# Mutations at the interface of a nanobody and a bacterial monooxygenase

The target was an antibiotic biosynthesis monooxygenase from Pseudomonadota.

Target sequence: MTRDASYYTILVEFDLKPGCRTAFMPLMLENARSSLSDEPGCLVFDVLSRADDEERVVLYEVYRDKSAFDAHLRAPHFLSFDAAIGDYVAAKRVIELSMESPPSAVTM

Starting nanobody (VHH), numbered sequentially along the chain: QVQLQESGGGLVQPGGSLRLSCAASGDGFDLYTIGWYRQSPGKQRELVATINIGGGTSHVYSVKGRFTISRENAKNAWYLQMNSLKPEDTGVYYCHARDYLDRESWGQGTQVTVSS

Backbone model:
């Protein structure tokens, strides 16, 4: 049986309001750092900007399972981040992904 | 599944106040962004206010300073305090919940009538 481990993987896209990157990005980077540091179940938290539009921020996140992701949503660093960003974000989209190959960052 | 039920609607004079309540059932209520929408006669349903998982709030410009959204996670409930009501606030008010993946749940609506 090779299907017992089921990583919870998401892609998050933020469209920032014009001029809000300077305020948003420090909050996002602190959330990313704390997630990796303080959550045993957070395996990957990559923060990216679209090369063609730096006000479009993309996150690639991998959690050990769905329960680990729910724990992330309850974490103090996430709650602080989520409370602070509303004035900076025009839109957010979340895409669930299925892991089709072993995640490179986790196996390093 | 989250099931939602509104209460607190009714008839009020212009300048008056109402407090709407939304009760939720189901697991994981604290993991939802929650809010209120309204539908006025002859118009499309519109967002009124939201409050996210971390407690950040947003209100549409037309109600800013008059309406306040709040939530009580321990009671699985959220509220819309509506002050300085105007006839144009008349409509059916819906409570709304959205999980982090944008999957939505809606209440059945409560009528608010502001009559001059």
């Amino acid at each position: 049986m090779t299907r017992d481990a089921s990583y919870y993987t998401i892609l998050v896209e933020f469209d920032l309001k014009p001029g809000c990157r300077t305020a948003f990005m420090p909050l996002m980077l602190e959330n990313a750092r704390s997630s990796l540091s303080d959550e045993p179940g957070c395996l990957v938290f990559d923060v990216l900007s679209r090369a063609d539009d730096e006000e479009r921020v993309v996150l690639y996140e991998v959690y050990r399972d769905k329960s680990a992701f729910d724990a992330h949503l309850r974490a103090p660093h996430f709650l602080s981040f989520d409370a602070a960003i509303g004035d900076y974000v025009a839109a957010k989209r979340v895409i669930e992904l299925s892991m089709e190959s072993p995640p490179s960052a986790v196996t390093m | 599944q989250v099931q939602l039920q509104e209460s607190g609607g009714g008839l009020v004079q212009p300048g008056g106040s109402l407090r709407l309540s939304c009760a939720a059932s189901g697991d994981g209520f604290d993991l939802y962004t929650i809010g209120w929408y309204r539908q006025s006669p002859g118009k499309q349903r519109e967002l009124v206010a939201t409050i996210n998982i971390g407690g950040g709030t947003s209100h549409v410009y037309s109600v800013k300073g008059r309406f306040t959204i709040s939530r009580e996670n321990a009671k699985n409930a959220w509220y819309l305090q509506m002050n300085s009501l105007k006839p144009e606030d008349t409509g059916v008010y819906y409570c709304h919940a959205r999980d982090y993946l944008d999957r939505e749940s809606w209440g059945q609506g409560t009528q608010v009538t502001v009559s001059s």

All structures and effects on binding described here were computed predictions, not experimental measurements.

## Contacts of the three binding loops

The first variant carried Tyr100Ser/Asp102Gly in CDR3. In the starting design, which served as the reference until bettered, Tyr100 lay against target Phe69, Leu73, Phe78, Lys92 and Val94, while Asp102 only grazed target Lys92, Arg93 and Val94. Predicted affinity was far lower, and the nanobody could not be placed reliably. Removing an aromatic ring from a largely hydrophobic patch was the likelier cause, although the mutations were not separated.

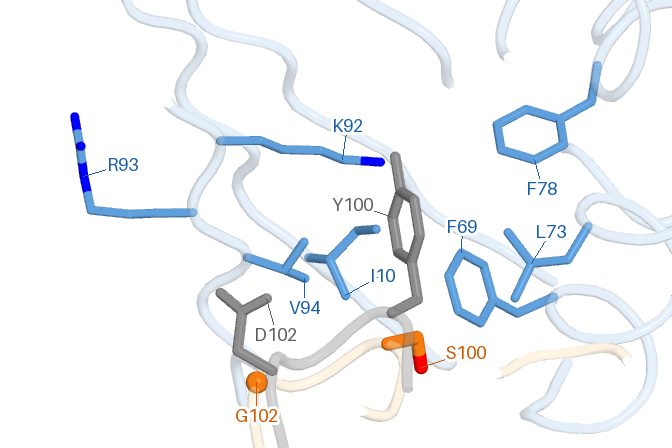
Tyr100Ser/Asp102Gly near target Phe69, Leu73, Phe78, Lys92 and Val94, with old side chains in gray, new ones in orange and target residues in blue. Dashes in these pictures mark polar contacts in a single prediction; only those that persist from model to model count as bonds in the text.

Asn52Arg replaced a CDR2 residue that rested on target Asp82 and formed hydrogen bonds with it, including to its backbone. The variant was predicted to bind better and became the reference. Arg52 made no consistent contact in this model, so the contacts did not explain the gain, though longer-range attraction to Asp82 may have contributed.

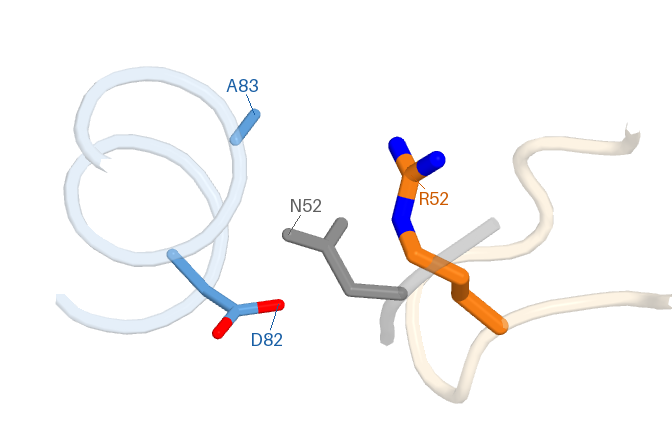
Asn52Arg beside target Asp82 and Ala83.

In CDR1, Gly28Ile added a branched hydrophobic side chain where glycine had only brushed target Arg74. The modelled interface deteriorated. Ile28 found no stable partner on the target, and may have restricted the loop without offering anything in return.

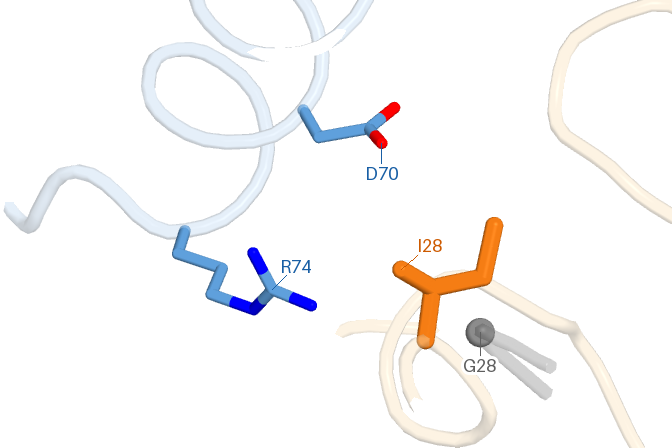
Gly28Ile near target Asp70 and Arg74.

Gly54Ser/Tyr100Leu altered two loops. Gly54 in CDR2 had lain just within reach of target Leu79, while Tyr100 had covered the patch around target Phe69 and made a backbone hydrogen bond to target Lys92. This variant was predicted to bind far worse, and no dependable complex emerged. Leucine may have been a poor substitute for the broad ring, or serine may have disturbed CDR2.

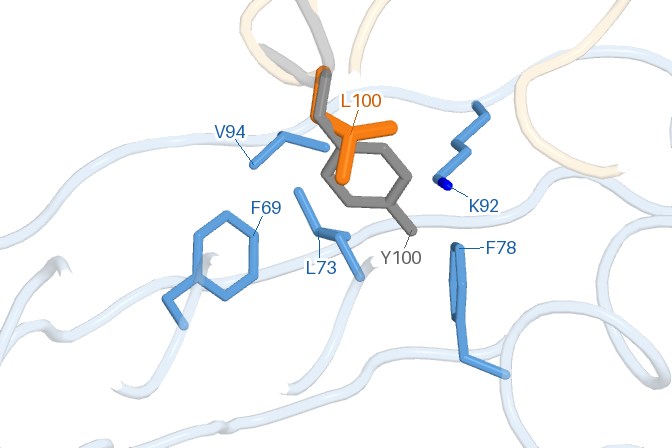
Tyr100Leu among target Phe69, Leu73, Phe78, Lys92 and Val94.

Gly54Ser/Leu101Phe paired the same serine with a mutation of Leu101, which had rested on Val94 and Glu96 in a target strand. Predicted affinity was lower, even though contacts multiplied. Ser54 met target Leu79, Asp82 and Ala83 and hydrogen-bonded to Asp82, with which binder Arg52 now formed a salt bridge. Phe101 kept the leucine's partners and added target Tyr8, Ile10 and Phe69. The extra bulk at either site perhaps came at the expense of fit.

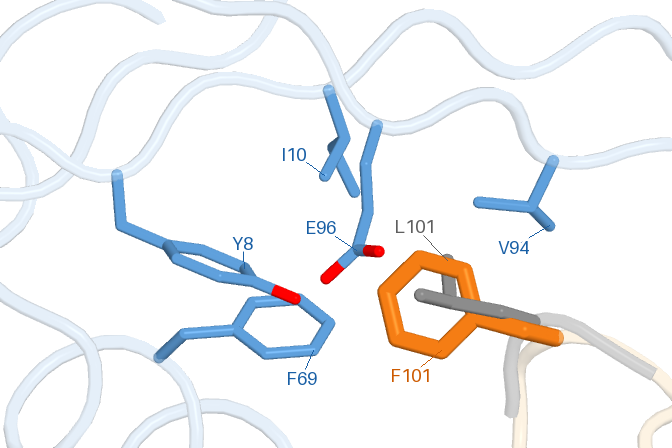
Leu101Phe with target Tyr8, Ile10, Phe69, Val94 and Glu96.

## CDR1 and CDR2 along the target's helical surface

Gly54Asp placed a carboxylate where the glycine had skimmed target Leu79. The modelled interface deteriorated sharply, leaving no trustworthy binding mode. Repulsion from nearby target Asp82 was a plausible cause, possibly compounded by the loss of glycine's backbone freedom.

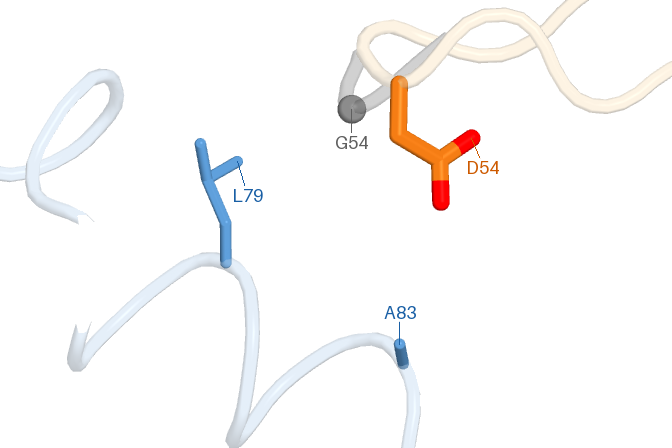
Gly54Asp near target Leu79 and Ala83.

The neighbouring Ile53, which sat against target Leu73 and Phe78, was replaced in Ile53Arg. Predicted affinity was far lower, and the nanobody's position became uncertain. Unlike position 52, this site faced hydrophobic side chains, where a long, charged residue was probably costly to bury.

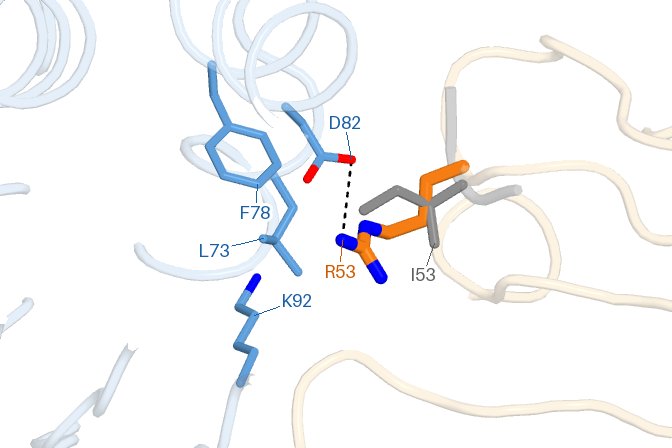
Ile53Arg with target Leu73, Phe78, Asp82 and Lys92.

Leu31Lys introduced a positive charge into CDR1, where leucine had lain across target Asp70, Leu73 and Arg74. The variant was predicted to bind far worse and gave no reliable complex. Lysine presumably sacrificed compact nonpolar packing while bringing its charge close to that of Arg74.

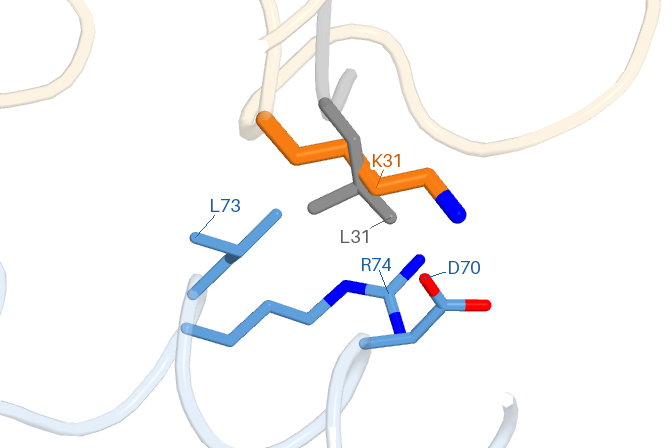
Leu31Lys beside target Asp70, Leu73 and Arg74.

Gly28Lys/Ser58Lys added lysines at two peripheral positions: Gly28 had scarcely reached target Arg74, and Ser58 in CDR2 had no regular partner. The modelled interface improved, and both mutations joined Arg52 in the reference. Lys28 lay against target Asp70 and formed a salt bridge with it, despite the like charge of target Lys66 nearby. Lys58 made no lasting contact, and binder Ile53 now touched target Leu79. The salt bridge was a possible explanation, but neither lysine was tested alone.

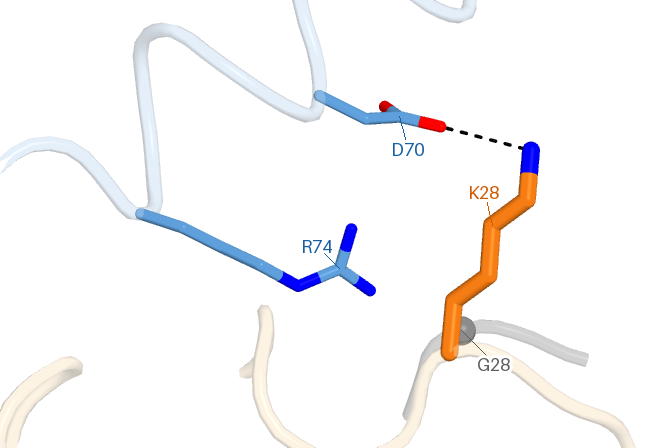
Gly28Lys near target Asp70 and Arg74.

## The hydrophobic patch and its surroundings

In Leu31Tyr/Tyr100Phe, a ring replaced the leucine that now contacted target Asp70 and Arg74, and the tyrosine on the hydrophobic patch lost its hydroxyl. Predicted affinity was far lower, with no credible placement of the nanobody. Tyr31 may have been too bulky, or the hydroxyl of Tyr100 may have mattered; the pair could not distinguish these explanations.

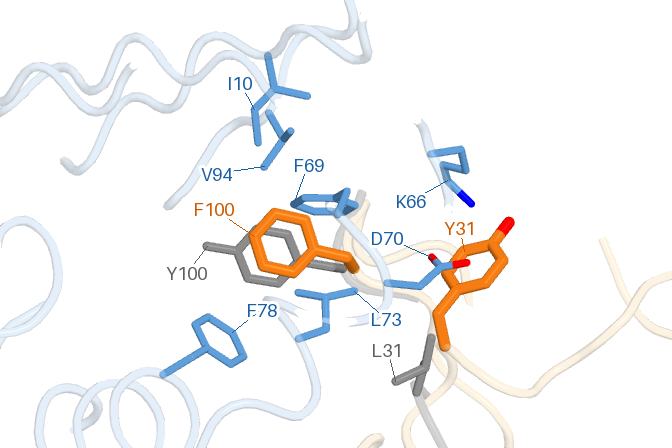
Leu31Tyr/Tyr100Phe with target Phe69, Asp70, Leu73, Phe78 and Val94.

Tyr100Ile changed only the residue that spanned target Phe69, Leu73, Phe78, Lys92 and Val94. It was predicted to bind worse. Ile100 retained Phe69 and Leu73 but lost the other partners and the backbone hydrogen bond to Lys92. Hydrophobicity alone thus seemed insufficient without the reach to link the target's helical surface to its strand.

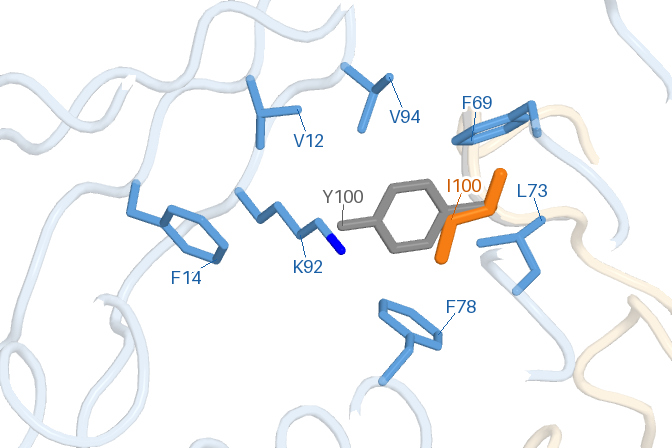
Tyr100Ile among target Phe69, Leu73, Phe78, Lys92 and Val94.

Lys28Asn/Ile53Gly exchanged the lysine paired with target Asp70 and the isoleucine resting on target Leu79. The modelled interface deteriorated greatly. Asn28 hydrogen-bonded to target Asp70 and Arg74, but Gly53 had no steady partner. Elsewhere, binder Asp27 and Tyr100 engaged target Lys66, binder Leu31 left Asp70, and Tyr100 lost both target Phe78 and its backbone hydrogen bond to target Lys92. These scattered changes suggested that the whole nanobody had shifted, perhaps for want of the Ile53 side chain.

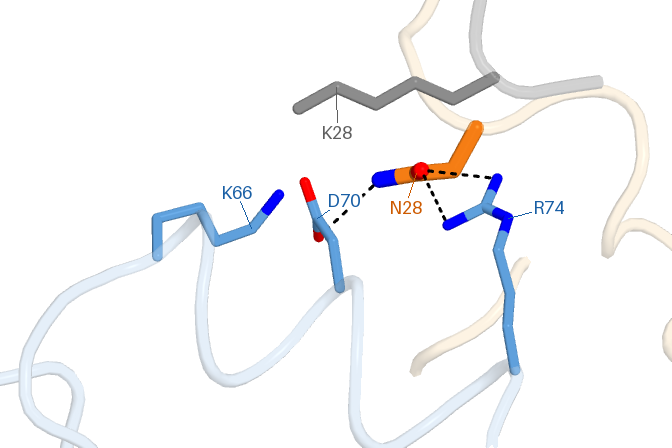
Lys28Asn near target Lys66, Asp70 and Arg74.

Lys28Asn/Tyr100Gly again removed the charge facing target Asp70, this time together with the entire side chain covering the hydrophobic patch. Predicted affinity was far lower. Asn28 only grazed target Asp70 and Arg74, and Gly100 hardly reached target Phe69 and Leu73. Binder Leu101 and Asp102 gained contacts with target Phe69 and Lys92, respectively, but these apparently could not make up for what had been removed.

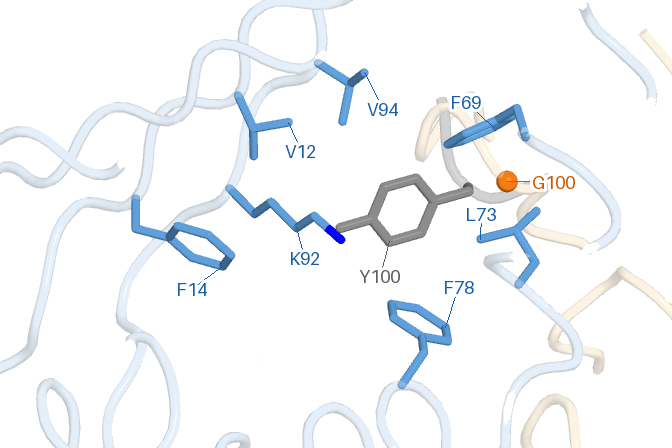
Tyr100Gly with target Phe69, Leu73, Phe78, Lys92 and Val94.

Tyr100Asn put a small amide in place of the ring that stretched from target Phe69 to Val94. The variant was predicted to bind far worse. Asn100 kept only Phe69, and binder Ile53 parted from target Leu79. Since isoleucine had cost less at this position, the patch appeared to reward nonpolar surface as well as size.

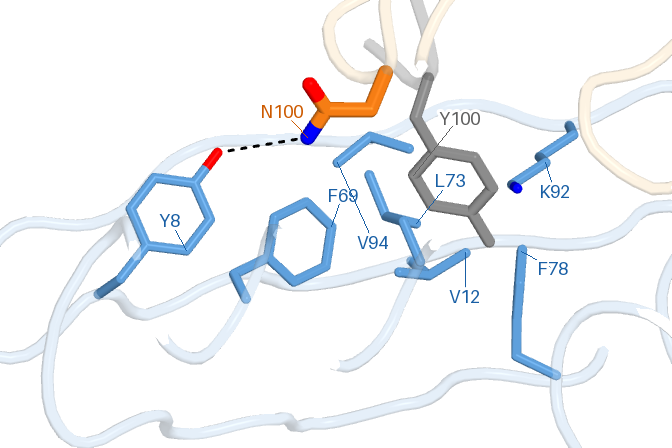
Tyr100Asn among target Phe69, Leu73, Phe78, Lys92 and Val94.

## The flanks of the patch

Lys28Gly/Leu101Phe returned the lysine beside target Asp70 to glycine and enlarged the leucine lying on target Val94 and Glu96. The modelled interface deteriorated. Gly28 merely brushed target Arg74, while Phe101 again extended to target Tyr8, Ile10 and Phe69. The lost salt bridge could have contributed, but in neither variant containing Phe101 had its wider contacts produced a net gain.

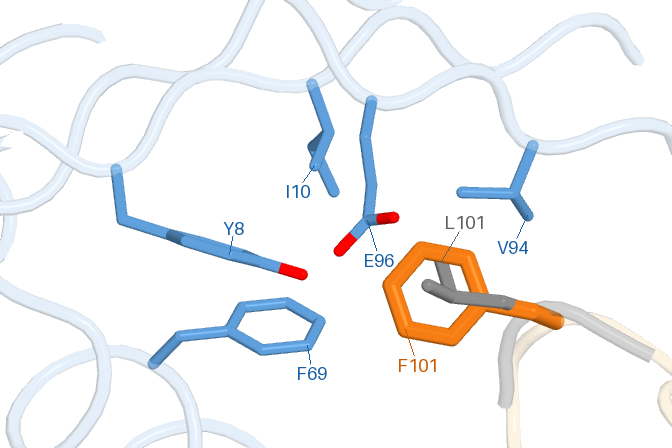
Leu101Phe beside target Tyr8, Ile10, Phe69, Val94 and Glu96.

Gly54Ala added just a methyl group to the residue at the edge of target Leu79. Predicted affinity was lower, although Ala54 made contact with target Ala83. Together with the serine and aspartate variants, this suggested that CDR2 needed either the small size of glycine or a backbone conformation that glycine adopts most easily.

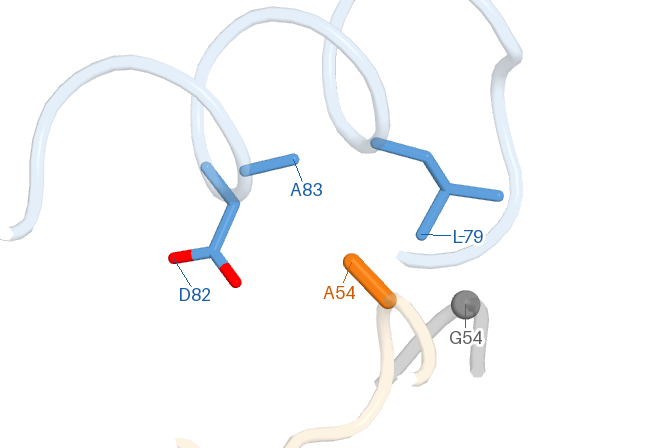
Gly54Ala near target Leu79, Asp82 and Ala83.

Leu31Arg placed a guanidinium group where leucine had touched target Asp70 and Arg74. This variant was predicted to bind worse. Arg31 lay along target Asp70, Leu73 and Arg74 and took over the Asp70 salt bridge from binder Lys28, while binder Gly54 gained a backbone hydrogen bond to target Asp82. However, the new charge sat near target Lys66 and Arg74. Repulsion probably outweighed the gains, consistent with the earlier result for lysine.

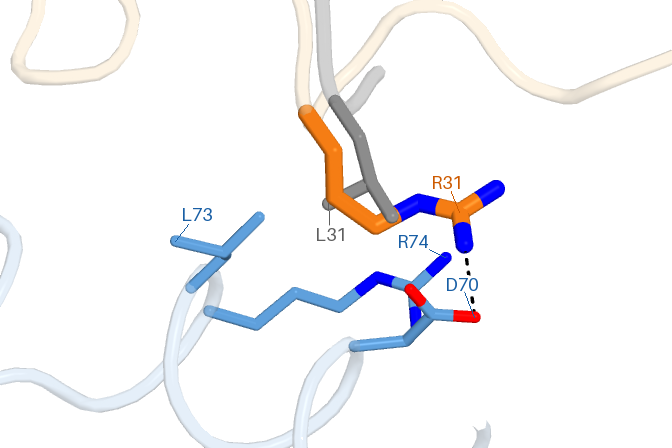
Leu31Arg with target Asp70, Leu73 and Arg74.

Leu31Ile exchanged the same leucine, on target Asp70 and Arg74, for its β-branched isomer. Predicted affinity was higher, and the variant became the reference. Ile31 kept both partners and added target Leu73. As with arginine, binder Gly54 gained its backbone hydrogen bond to target Asp82, and binder Lys28 moved away from target Asp70 and Lys66. Those shared changes could not explain the opposite outcomes, so the advantage more likely came from filling the site without adding charge.

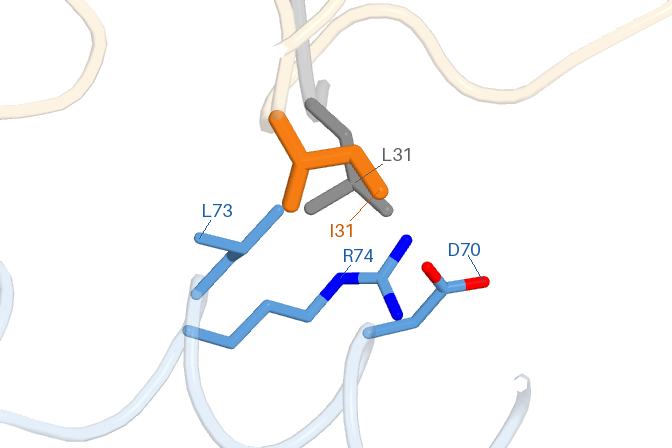
Leu31Ile with target Asp70, Leu73 and Arg74.

Asp30Trp/Leu101Tyr introduced aromatic residues in place of the aspartate salt-bridged to target Arg74 and the leucine on target Val94 and Glu96. The modelled interface deteriorated severely, and no reliable arrangement of the two proteins was found. Tryptophan could not preserve the ion pair, and either ring may have crowded its site, but their separate effects remained unknown.

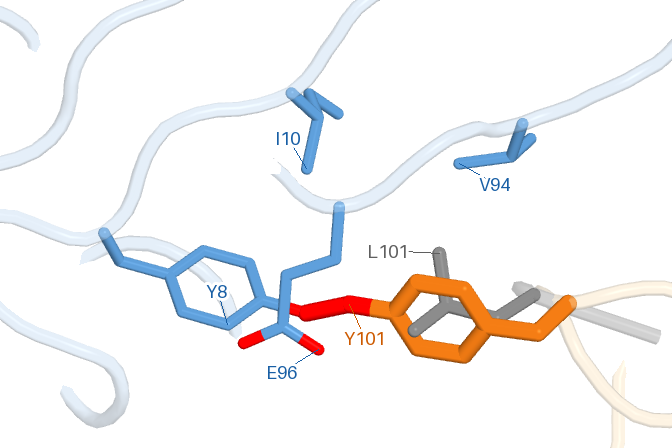
Leu101Tyr near target Tyr8, Ile10, Val94 and Glu96.

## The interface as a whole

The best design carried Gly28Lys/Leu31Ile/Asn52Arg/Ser58Lys. It was predicted to bind far better than the starting nanobody, and its interface was modelled with moderate confidence.

Final sequence: QVQLQESGGGLVQPGGSLRLSCAASGDKFDIYTIGWYRQSPGKQRELVATIRIGGGTKHVYSVKGRFTISRENAKNAWYLQMNSLKPEDTGVYYCHARDYLDRESWGQGTQVTVSS

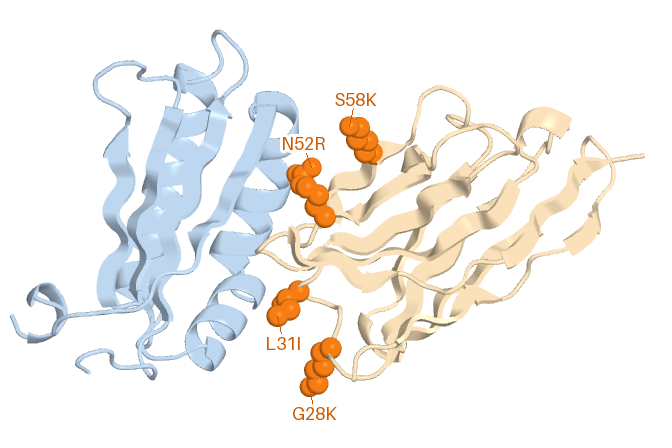
The final complex, with the target in pale blue, the binder in pale orange and side chains that differ from the start as orange spheres.

The predictions favored a binder built around Tyr100, with its ring spanning target Phe69, Leu73, Phe78, Lys92 and Val94 and a backbone hydrogen bond to Lys92. Every variant lacking this tyrosine fared worse. Around it, medium-sized aliphatic residues were preferred: Ile31 on target Asp70, Leu73 and Arg74, Ile53 on target Phe78, and Leu101 on target Val94 and Glu96.

Polar contacts bordered this core. In the final model, binder Asp30 paired with target Arg74, while target Asp82 received a salt bridge and a hydrogen bond from Arg52 and a backbone hydrogen bond from Gly54. The lysines at binder positions 28 and 58 were favored as a pair, although neither held a steady contact in the final complex.

The predictions argued against small or polar replacements at binder position 100, positive charge at 31 or 53, and any of the side chains tried at 54. Aromatic residues at 30, 31 and 101 also appeared unfavorable, but were examined only alongside other mutations. Overall, they favored close nonpolar fit at the centre and complementary charge at the rim over simply adding contacts.